# A minibinder interface on a putative pre-16S rRNA nuclease

A tryptophan, surrounded by polar side chains, is the most distinctive residue of this site on a putative pre-16S rRNA nuclease from Pseudomonadota. The binder is a helical protein of 94 residues. Every structure and effect described here is a computational prediction, with no binding measurements behind it.

Target: MERYPQKYTKALKVLAFDFGTKRIGVAYGQSLTGTAQAVGVIRANDGIPDWNELEALVNNWQPDVFVVGLPFNMDDSESELLLRAQKFGKRLNGRLHKPCFGVDERLTSFEARGEMLRGESSGEVDALAARLILEAWLDGLPPLAATAD

Starting binder: SISPEVRSLAKSLVRTGDASDDLDIFNAALDKFIKDLEKIKARLESKKAKGEATASEEEQLDIVIFILDTLRAMIKNGMSKEDKMKFIKGLVRQ

Predicted starting complex, target first:
């Protein structure tokens, strides 16, 4: 899964996802300021998103690209959850026809954001995780390219 | 990358938002910011339509449209003052 666009010439609006089999956290952000906000949680059935809820978010936020968190094991090995997150990214691209990029979730630390992590299992935690994923992605995004012509 | 004019308007909104916990005061200031950006947009669109816009002015038009689209989406989706302020403060830091 690609991590960043090779080239882009205008500011990007982004929806990012913290994939889960029952719930998917969603964040919105944009490259103009490099800031992100938690914006919701989508229901999922065995990793299949509620497409009506997802499409409503896309209509509301008009993203140019998608970002999906990639839950690698700490030893760099693949997990079943990683493979399912990658498949979710392929479904986003295939159904909605927008580029989809991956973020290695090991690059985000939920423990370092103690004020956001209170040990509660809720939709707010999922949406906050999506925000951290998107913040990490925006932080590594290459600079805007000059228009070639 | 935002123009000095847009940056100055954003700074004024940040000062108002930081100075008061009153949401009515903040929302009124946000509405004024949006109206001021609409005036800038209209001016730049007119220059572009006449063939008088520089490349820099066309870029600023794209940026102003992007800001307006984002703020209107945040308002439509009921985002908090804190979320809106985060975005506006990000504009000032540009």
């Amino acid at each position: 899964m690609e991590r960043y666009p090779q080239k882009y010439t205008k500011a990007l609006k982004v929806l990012a996802f913290d994939f889960g089999t029952k719930r998917i956290g969603v964040a919105y952000g944009q490259s103009l300021t490099g800031t992100a906000q938690a914006v919701g949680v989508i229901r999922a059935n065995d990793g299949i998103p509620d497409w009506n809820e997802l499409e409503a978010l896309v209509n509301n936020w008009q993203p140019d690209v998608f970002v999906v968190g990639l839950p690698f094991n700490m030893d760099d090995s693949e997990s079943e959850l990683l493979l399912r997150a990658q498949k979710f990214g392929k479904r986003l691209n295939g159904r909605l026809h927008k580029p989809c990029f991956g973020v290695d979730e090991r690059l985000t630390s939920f423990e370092a954001r103690g004020e956001m992590l209170r040990g509660e299992s809720s939709g707010e935690v999922d949406a906050l995780a999506a925000r951290l994923i998107l913040e990490a992605w925006l932080d590594g995004l290459p600079p805007l390219a000059a228009t070639a012509d | 990358s935002i123009s000095p004019e847009v940056r100055s308007l954003a700074k004024s909104l940040v000062r108002t938002g930081d100075a008061s916990d009153d949401l009515d005061i903040f929302n009124a200031a946000l509405d004024k910011f949006i109206k001021d950006l609409e005036k800038i947009k209209a001016r730049l669109e007119s220059k572009k339509a006449k063939g008088e816009a520089t490349a820099s002015e066309e870029e600023q038009l794209d940026i102003v449209i992007f800001i307006l689209d984002t703020l209107r989406a945040m308002i439509k989706n009921g985002m908090s003052k804190e979320d809106k302020m985060k975005f506006i403060k990000g504009l000032v830091r540009q």

The binder's helix 3 runs from the target's Lys10, past Leu32 and Tyr28, to that tryptophan, Trp61. Helix 4 lies along target residues 30 to 37. Each design is made from and compared with the current lead, initially the starting binder. All mutations are in the binder.

## The loops bordering the site

Leu91→Asp greatly reduces predicted binding. In helix 4, the leucine rests against the target's Leu32 and Thr33, whereas the aspartate variant cannot be placed reliably on the target. Pressing a charge against this largely nonpolar patch probably costs hydration that nothing repays.

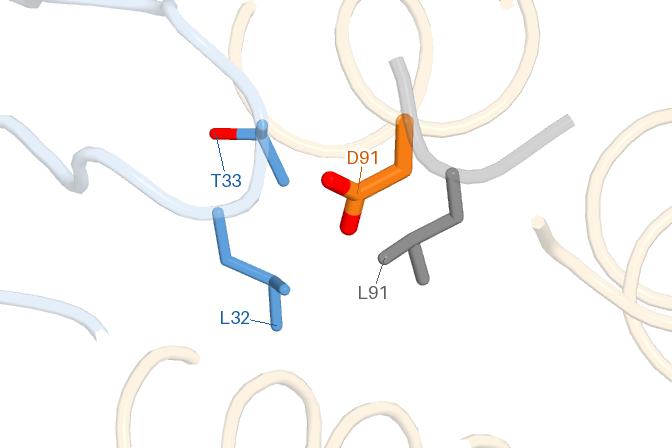
Leu91→Asp beside target Leu32 and Thr33, with the old side chain gray, the new one orange and target residues blue. Only one of the repeated predictions is pictured each time, with dashes for its possible hydrogen bonds; the description keeps to bonds found in a majority of the models.

With Glu59→Arg, the modelled interface improves, and this becomes the current lead. The glutamate in helix 3 has no stable partner, while arginine brushes the target's Thr147, Ala148 and Asp149. A positive charge plausibly suits this acidic chain end, although the contact is light.

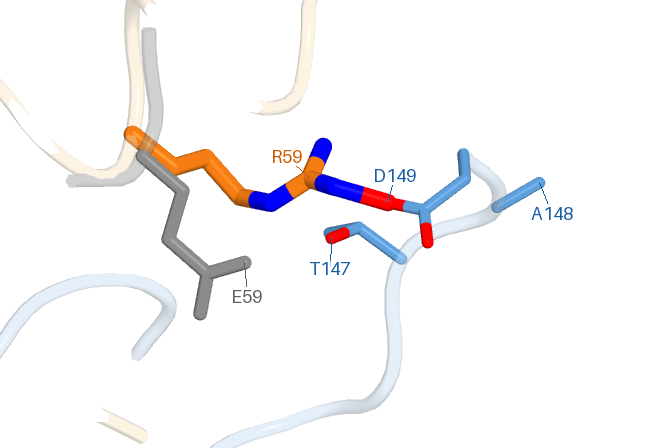
Glu59→Arg near target Thr147, Ala148 and Asp149.

Ile63→Gln + Phe87→Ile leaves predicted binding essentially unchanged and is not kept. Neither residue at 63 engages the target steadily. In helix 4, Phe87 lies against the target's Gln30 and Thr33, which isoleucine only grazes. The binder's Met74 gains contact with target Gln37, perhaps compensating.

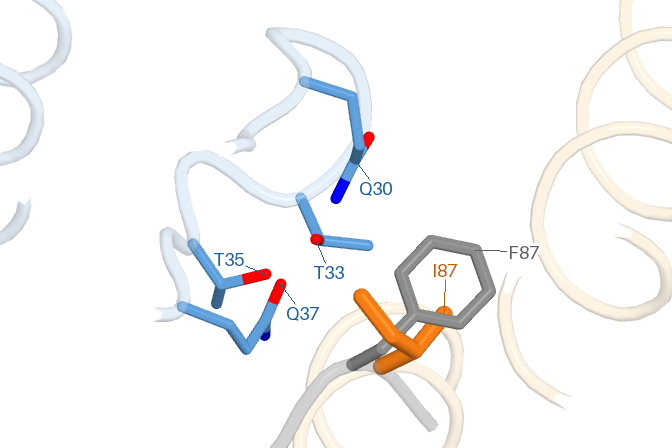
Phe87→Ile with target Gln30, Thr33, Thr35 and Gln37.

## Around the target's Tyr28, Gln30 and Leu32

Phe66→Leu is predicted to be helpful and is carried forward. Leucine gives up the ring's contact with target Leu12 but retains Ala11, Lys13, Gln30 and Leu32. Its neighbours gain: Ile63 meets target Leu32, Asp69 forms a salt bridge with Lys13, and Thr70 hydrogen-bonds to Tyr28. The smaller side chain may let helix 3 settle more closely.

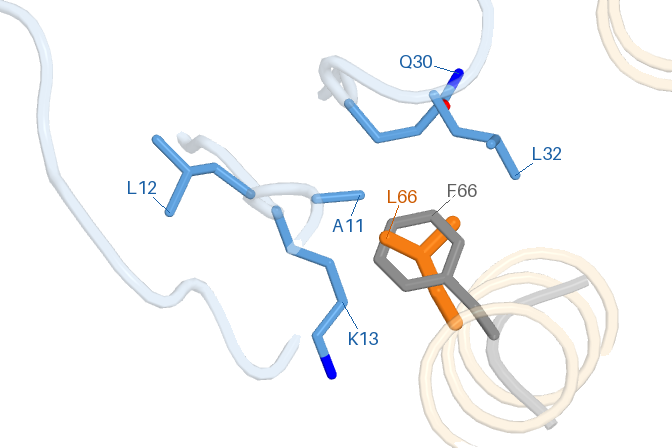
Phe66→Leu among target Ala11, Leu12, Lys13, Gln30 and Leu32.

For Ile67→Leu + Lys76→Leu, both in helix 3, predicted binding is reduced. Position 67 still contacts target Leu32, but position 76 loses its faint touch on Asn60, and the binder's Lys86 leaves target Thr35. Leucine may suit the polar surroundings of 76 poorly, though either mutation could be responsible.

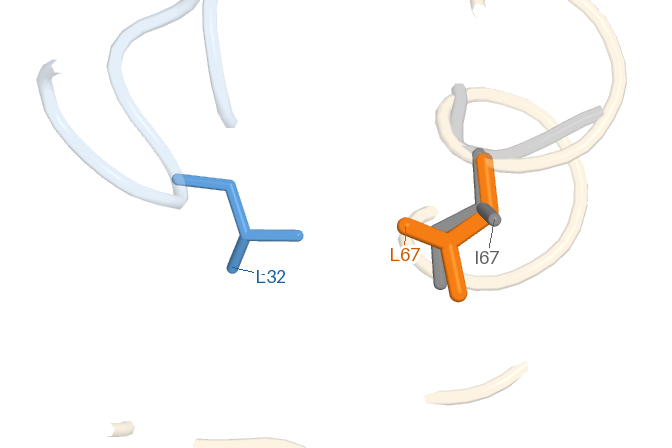
Ile67→Leu against target Leu32.

Phe87→Tyr is predicted to be harmless, and the lead stands. The ring keeps its contacts with target Gln30 and Thr33 and adds a hydrogen bond to Gln30. Along helix 3, gains such as a salt bridge from Asp62 to target Lys10 may be cancelled by losses, including that from Asp69 to Lys13.

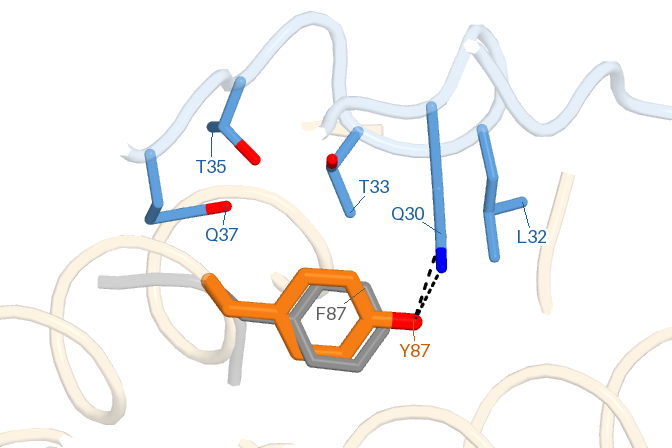
Phe87→Tyr with target Gln30, Thr33 and their neighbours.

Under Lys76→Tyr + Phe87→Ala, the modelled interface deteriorates sharply, and no dependable arrangement of the complex emerges. Alanine cannot fill the ring's place against target Gln30 and Thr33, a likely cause, but the effect of the bulky tyrosine near Asn60 cannot be separated from it.

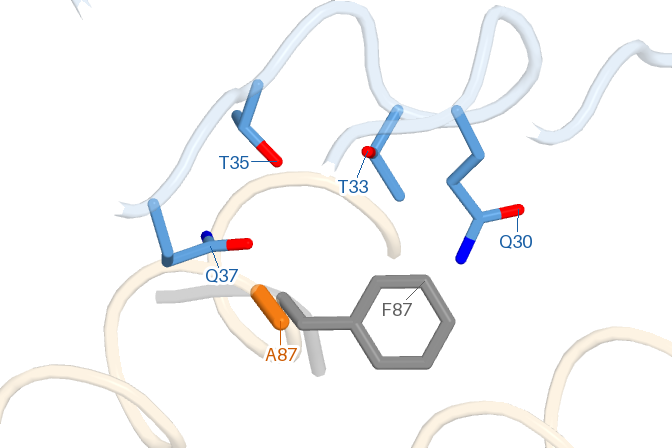
Phe87→Ala facing target Gln30, Thr33, Thr35 and Gln37.

After Thr70→Ile, predicted binding is about the same, and threonine stays. Isoleucine cannot hydrogen-bond to target Tyr28 and leans on Gln30 instead. Leu66 loses target Ala11 and Gln30, and Arg59 loses a salt bridge that it makes with Asp149 in the lead. The new nonpolar contact may offset these losses.

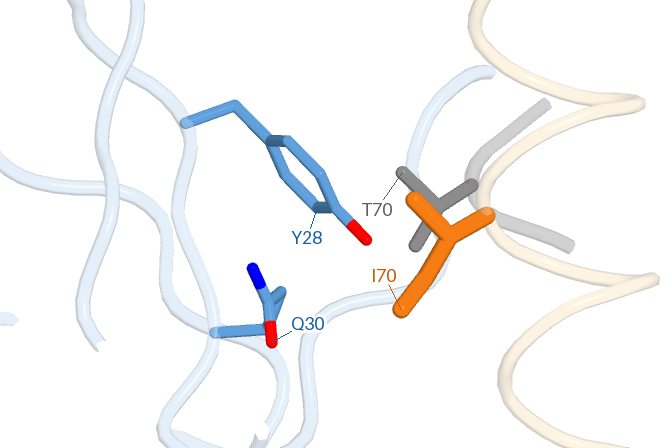
Thr70→Ile beside target Tyr28 and Gln30.

Asp62→Lys + Phe87→Asn is predicted to be very harmful, leaving the binder's position uncertain. The first mutation puts a positive charge near target Lys10, which the aspartate lightly touches. The second replaces the ring on Gln30 and Thr33 with a small amide. Repulsion and lost packing are both plausible causes.

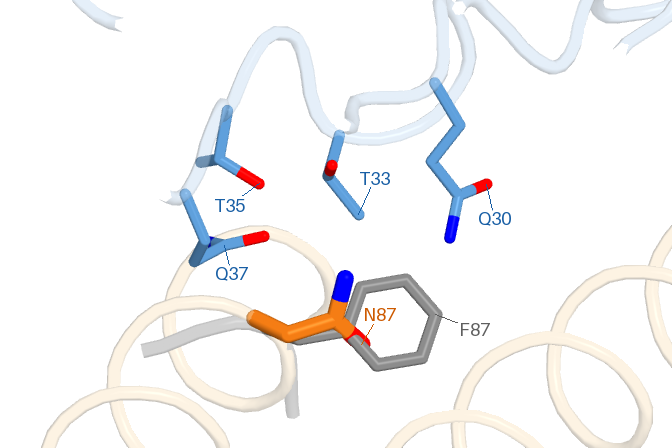
Phe87→Asn facing target Gln30, Thr33, Thr35 and Gln37.

With Leu66→Ile + Thr70→Ser, predicted binding is greatly reduced. Isoleucine retains target Ala11 and Gln30 but not Lys13 or Leu32. Serine preserves the hydrogen bond to Tyr28 yet, lacking a methyl group, no longer nestles against it. Thinning these adjacent helical turns together may leave too little contact.

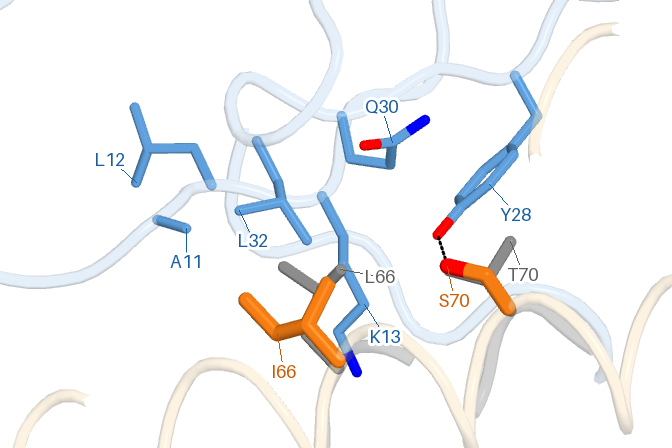
Leu66→Ile + Thr70→Ser with target Ala11, Lys13, Tyr28, Gln30 and Leu32.

Lys76→Leu + Leu91→Phe makes the modelled interface deteriorate severely. Position 76 still skims target Asn60, while phenylalanine keeps Leu32 but loses Thr33. The binder's Lys86 also loses its hydrogen bond to the backbone of target Ala36. The ring may displace helix 4, although Leu76 also appeared in an earlier unfavorable pair.

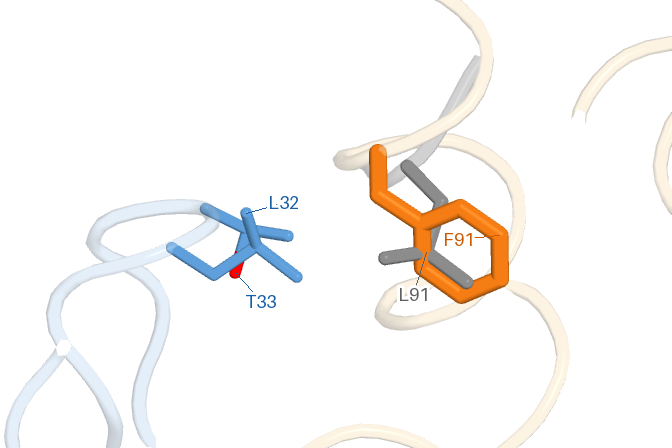
Leu91→Phe beside target Leu32 and Thr33.

## The target's Gln37, Trp61 and their surroundings

For Leu66→Val + Met79→Gln, predicted binding is improved, and both mutations enter the current lead. Valine contacts only target Gln30. In the loop between helices 3 and 4, methionine lay against target Gln37, Val39 and Trp61. Glutamine gives up Val39 but adds hydrogen bonds to Gln37 and the backbone of Ala38.

The binder's Asn77 switches its hydrogen bond from target Asn60 to the backbone of Val39, Ala73 gains a backbone hydrogen bond with Asn60, and Arg59 loses its salt bridge. An amide seems well suited to the strand's exposed polar groups, but neither mutation is tested alone.

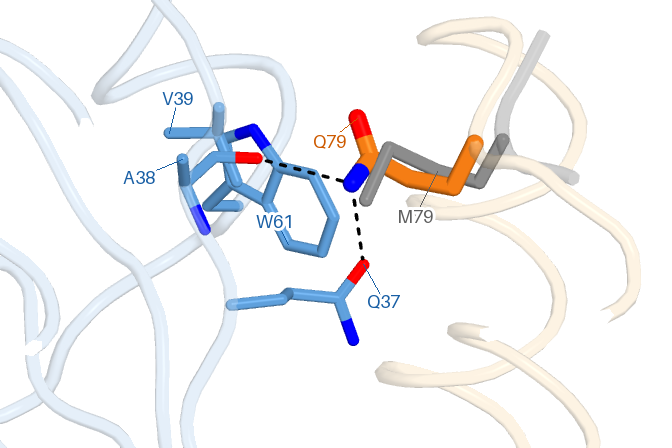
Met79→Gln among target Gln37, Ala38, Val39 and Trp61.

Ala73→Arg + Lys86→Arg is predicted to be strongly harmful. Alanine in helix 3 fits against target Asn60 and Trp61; arginine still reaches both but brings its charge near Lys13. In helix 4, Arg86 loses the lysine's salt bridge to target Glu135 and hydrogen bond to Ala36, while remaining near Arg131. Both positions may therefore suffer poorly compensated repulsion.

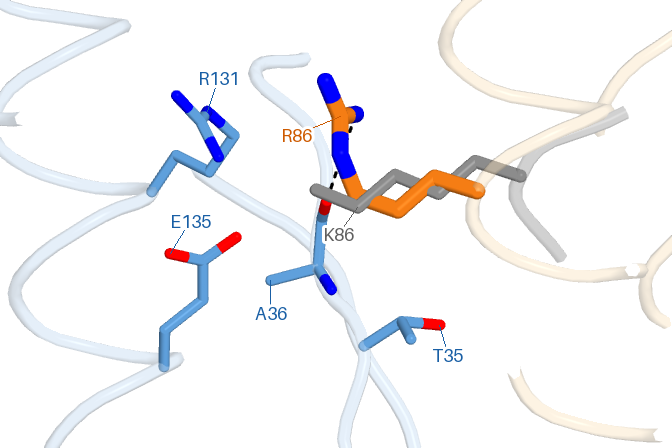
Lys86→Arg with target Thr35, Ala36, Arg131 and Glu135.

## Along the binder's helices 3 and 4

With Asp62→Glu + Thr70→Val, the modelled interface deteriorates markedly. Glutamate loses the aspartate's contact with target Lys10. Valine has no hydroxyl for Tyr28 and makes only glancing contact with it and Gln30, while Asp69 loses target Lys13. Since isoleucine was tolerated at 70 in an earlier lead, the missing hydroxyl alone is an unlikely explanation.

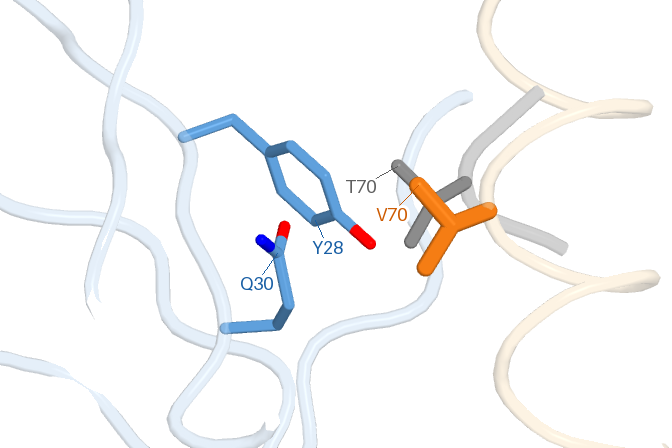
Thr70→Val beside target Tyr28 and Gln30.

Gly90→Asn causes a large reduction in predicted binding. The glycine in helix 4 just touches target Thr33, whereas asparagine grazes Thr35 and Ala36 and the binder shifts. Helix 3 loses contacts with target Lys10, Lys13 and Leu32. There appears to be little room for a side chain here.

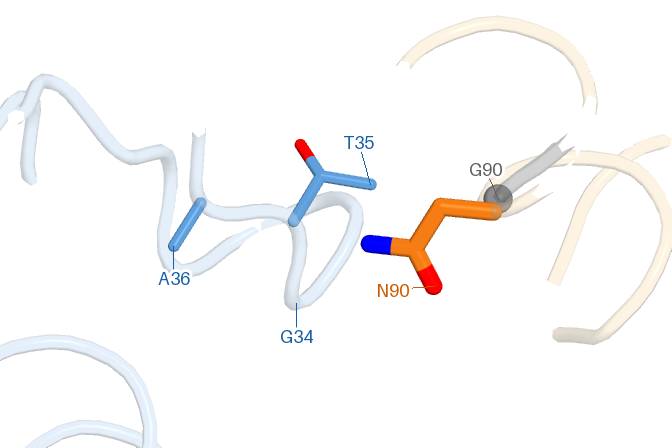
Gly90→Asn near target Gly34, Thr35 and Ala36, with the old binder laid onto the new pose.

Asp62→Tyr has no appreciable effect on predicted binding and is not adopted. Tyrosine keeps target Lys10, adds Ala11 and hydrogen-bonds to its backbone, but Val66 loses target Gln30. A gain at the margin seems to be traded for a more central contact.

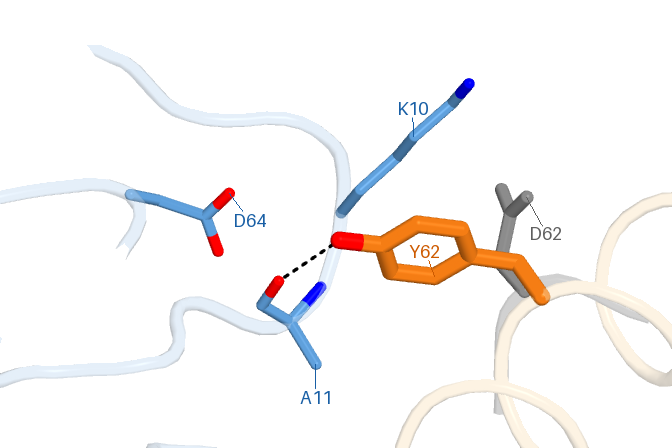
Asp62→Tyr with target Lys10, Ala11 and Asp64.

Asp83→Thr is predicted to be harmful. Both residues contact target Gln37 from helix 4, so the local contact does not explain the result. Elsewhere, Lys76 and Asn77 gain hydrogen bonds to target Asn60, while Ala73 loses its hold on that residue and Met74 leaves Gln37.

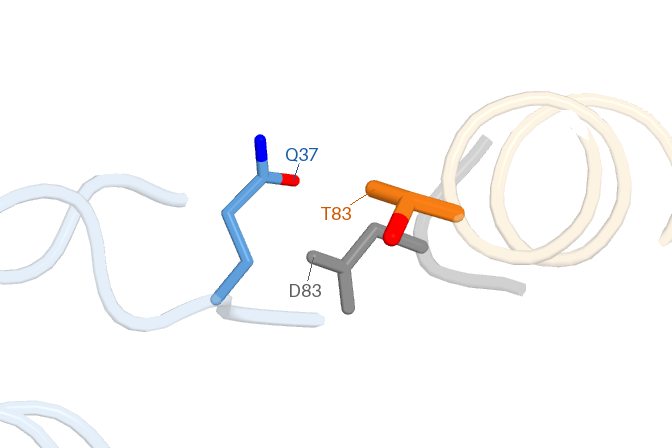
Asp83→Thr against target Gln37.

## The whole interface

The best design overall comes from Leu66→Val + Met79→Gln and differs from the start by Glu59→Arg, Phe66→Val and Met79→Gln. Its predicted binding is greatly improved over the starting binder, and its interface is modelled with confidence.

Final binder: SISPEVRSLAKSLVRTGDASDDLDIFNAALDKFIKDLEKIKARLESKKAKGEATASEERQLDIVIVILDTLRAMIKNGQSKEDKMKFIKGLVRQ

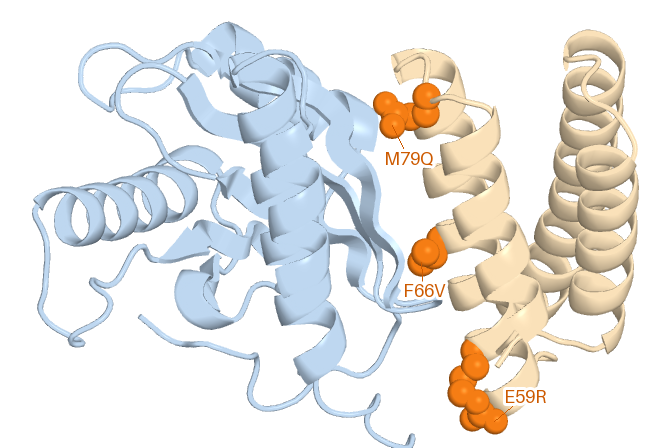
The final complex, with the target pale blue, the binder pale orange and side chains that differ from the start as orange spheres.

The predictions favor a close nonpolar fit around the target's Leu32 and Thr33, supplied by the binder's Ile63, Ile67 and Leu91. They also favor glycine at 90 and a sizeable hydrophobic residue at 87, where phenylalanine, tyrosine and, in a pair, isoleucine are tolerated. Position 66 does better with leucine than phenylalanine, and valine serves alongside Gln79. Position 70 accepts threonine against target Tyr28 or isoleucine against Gln30.

Around the target's Trp61 and Gln37, the favored arrangement combines packing by Ala73 and Met74 with amides at 77 and 79 that reach the target's backbone, and retains Asp83. Charges complement their partners, with Asp69 at target Lys13 and Lys86 at Glu135. Arginine is preferred to glutamate at 59, although its contact does not persist.

The clearest things to avoid are aspartate at 91, asparagine at 90 and, less severely, threonine at 83. Evidence from paired mutations also cautions against small residues at 87, phenylalanine at 91, hydrophobic replacements at 76, and new positive charges near the target's Lys10 or Lys13.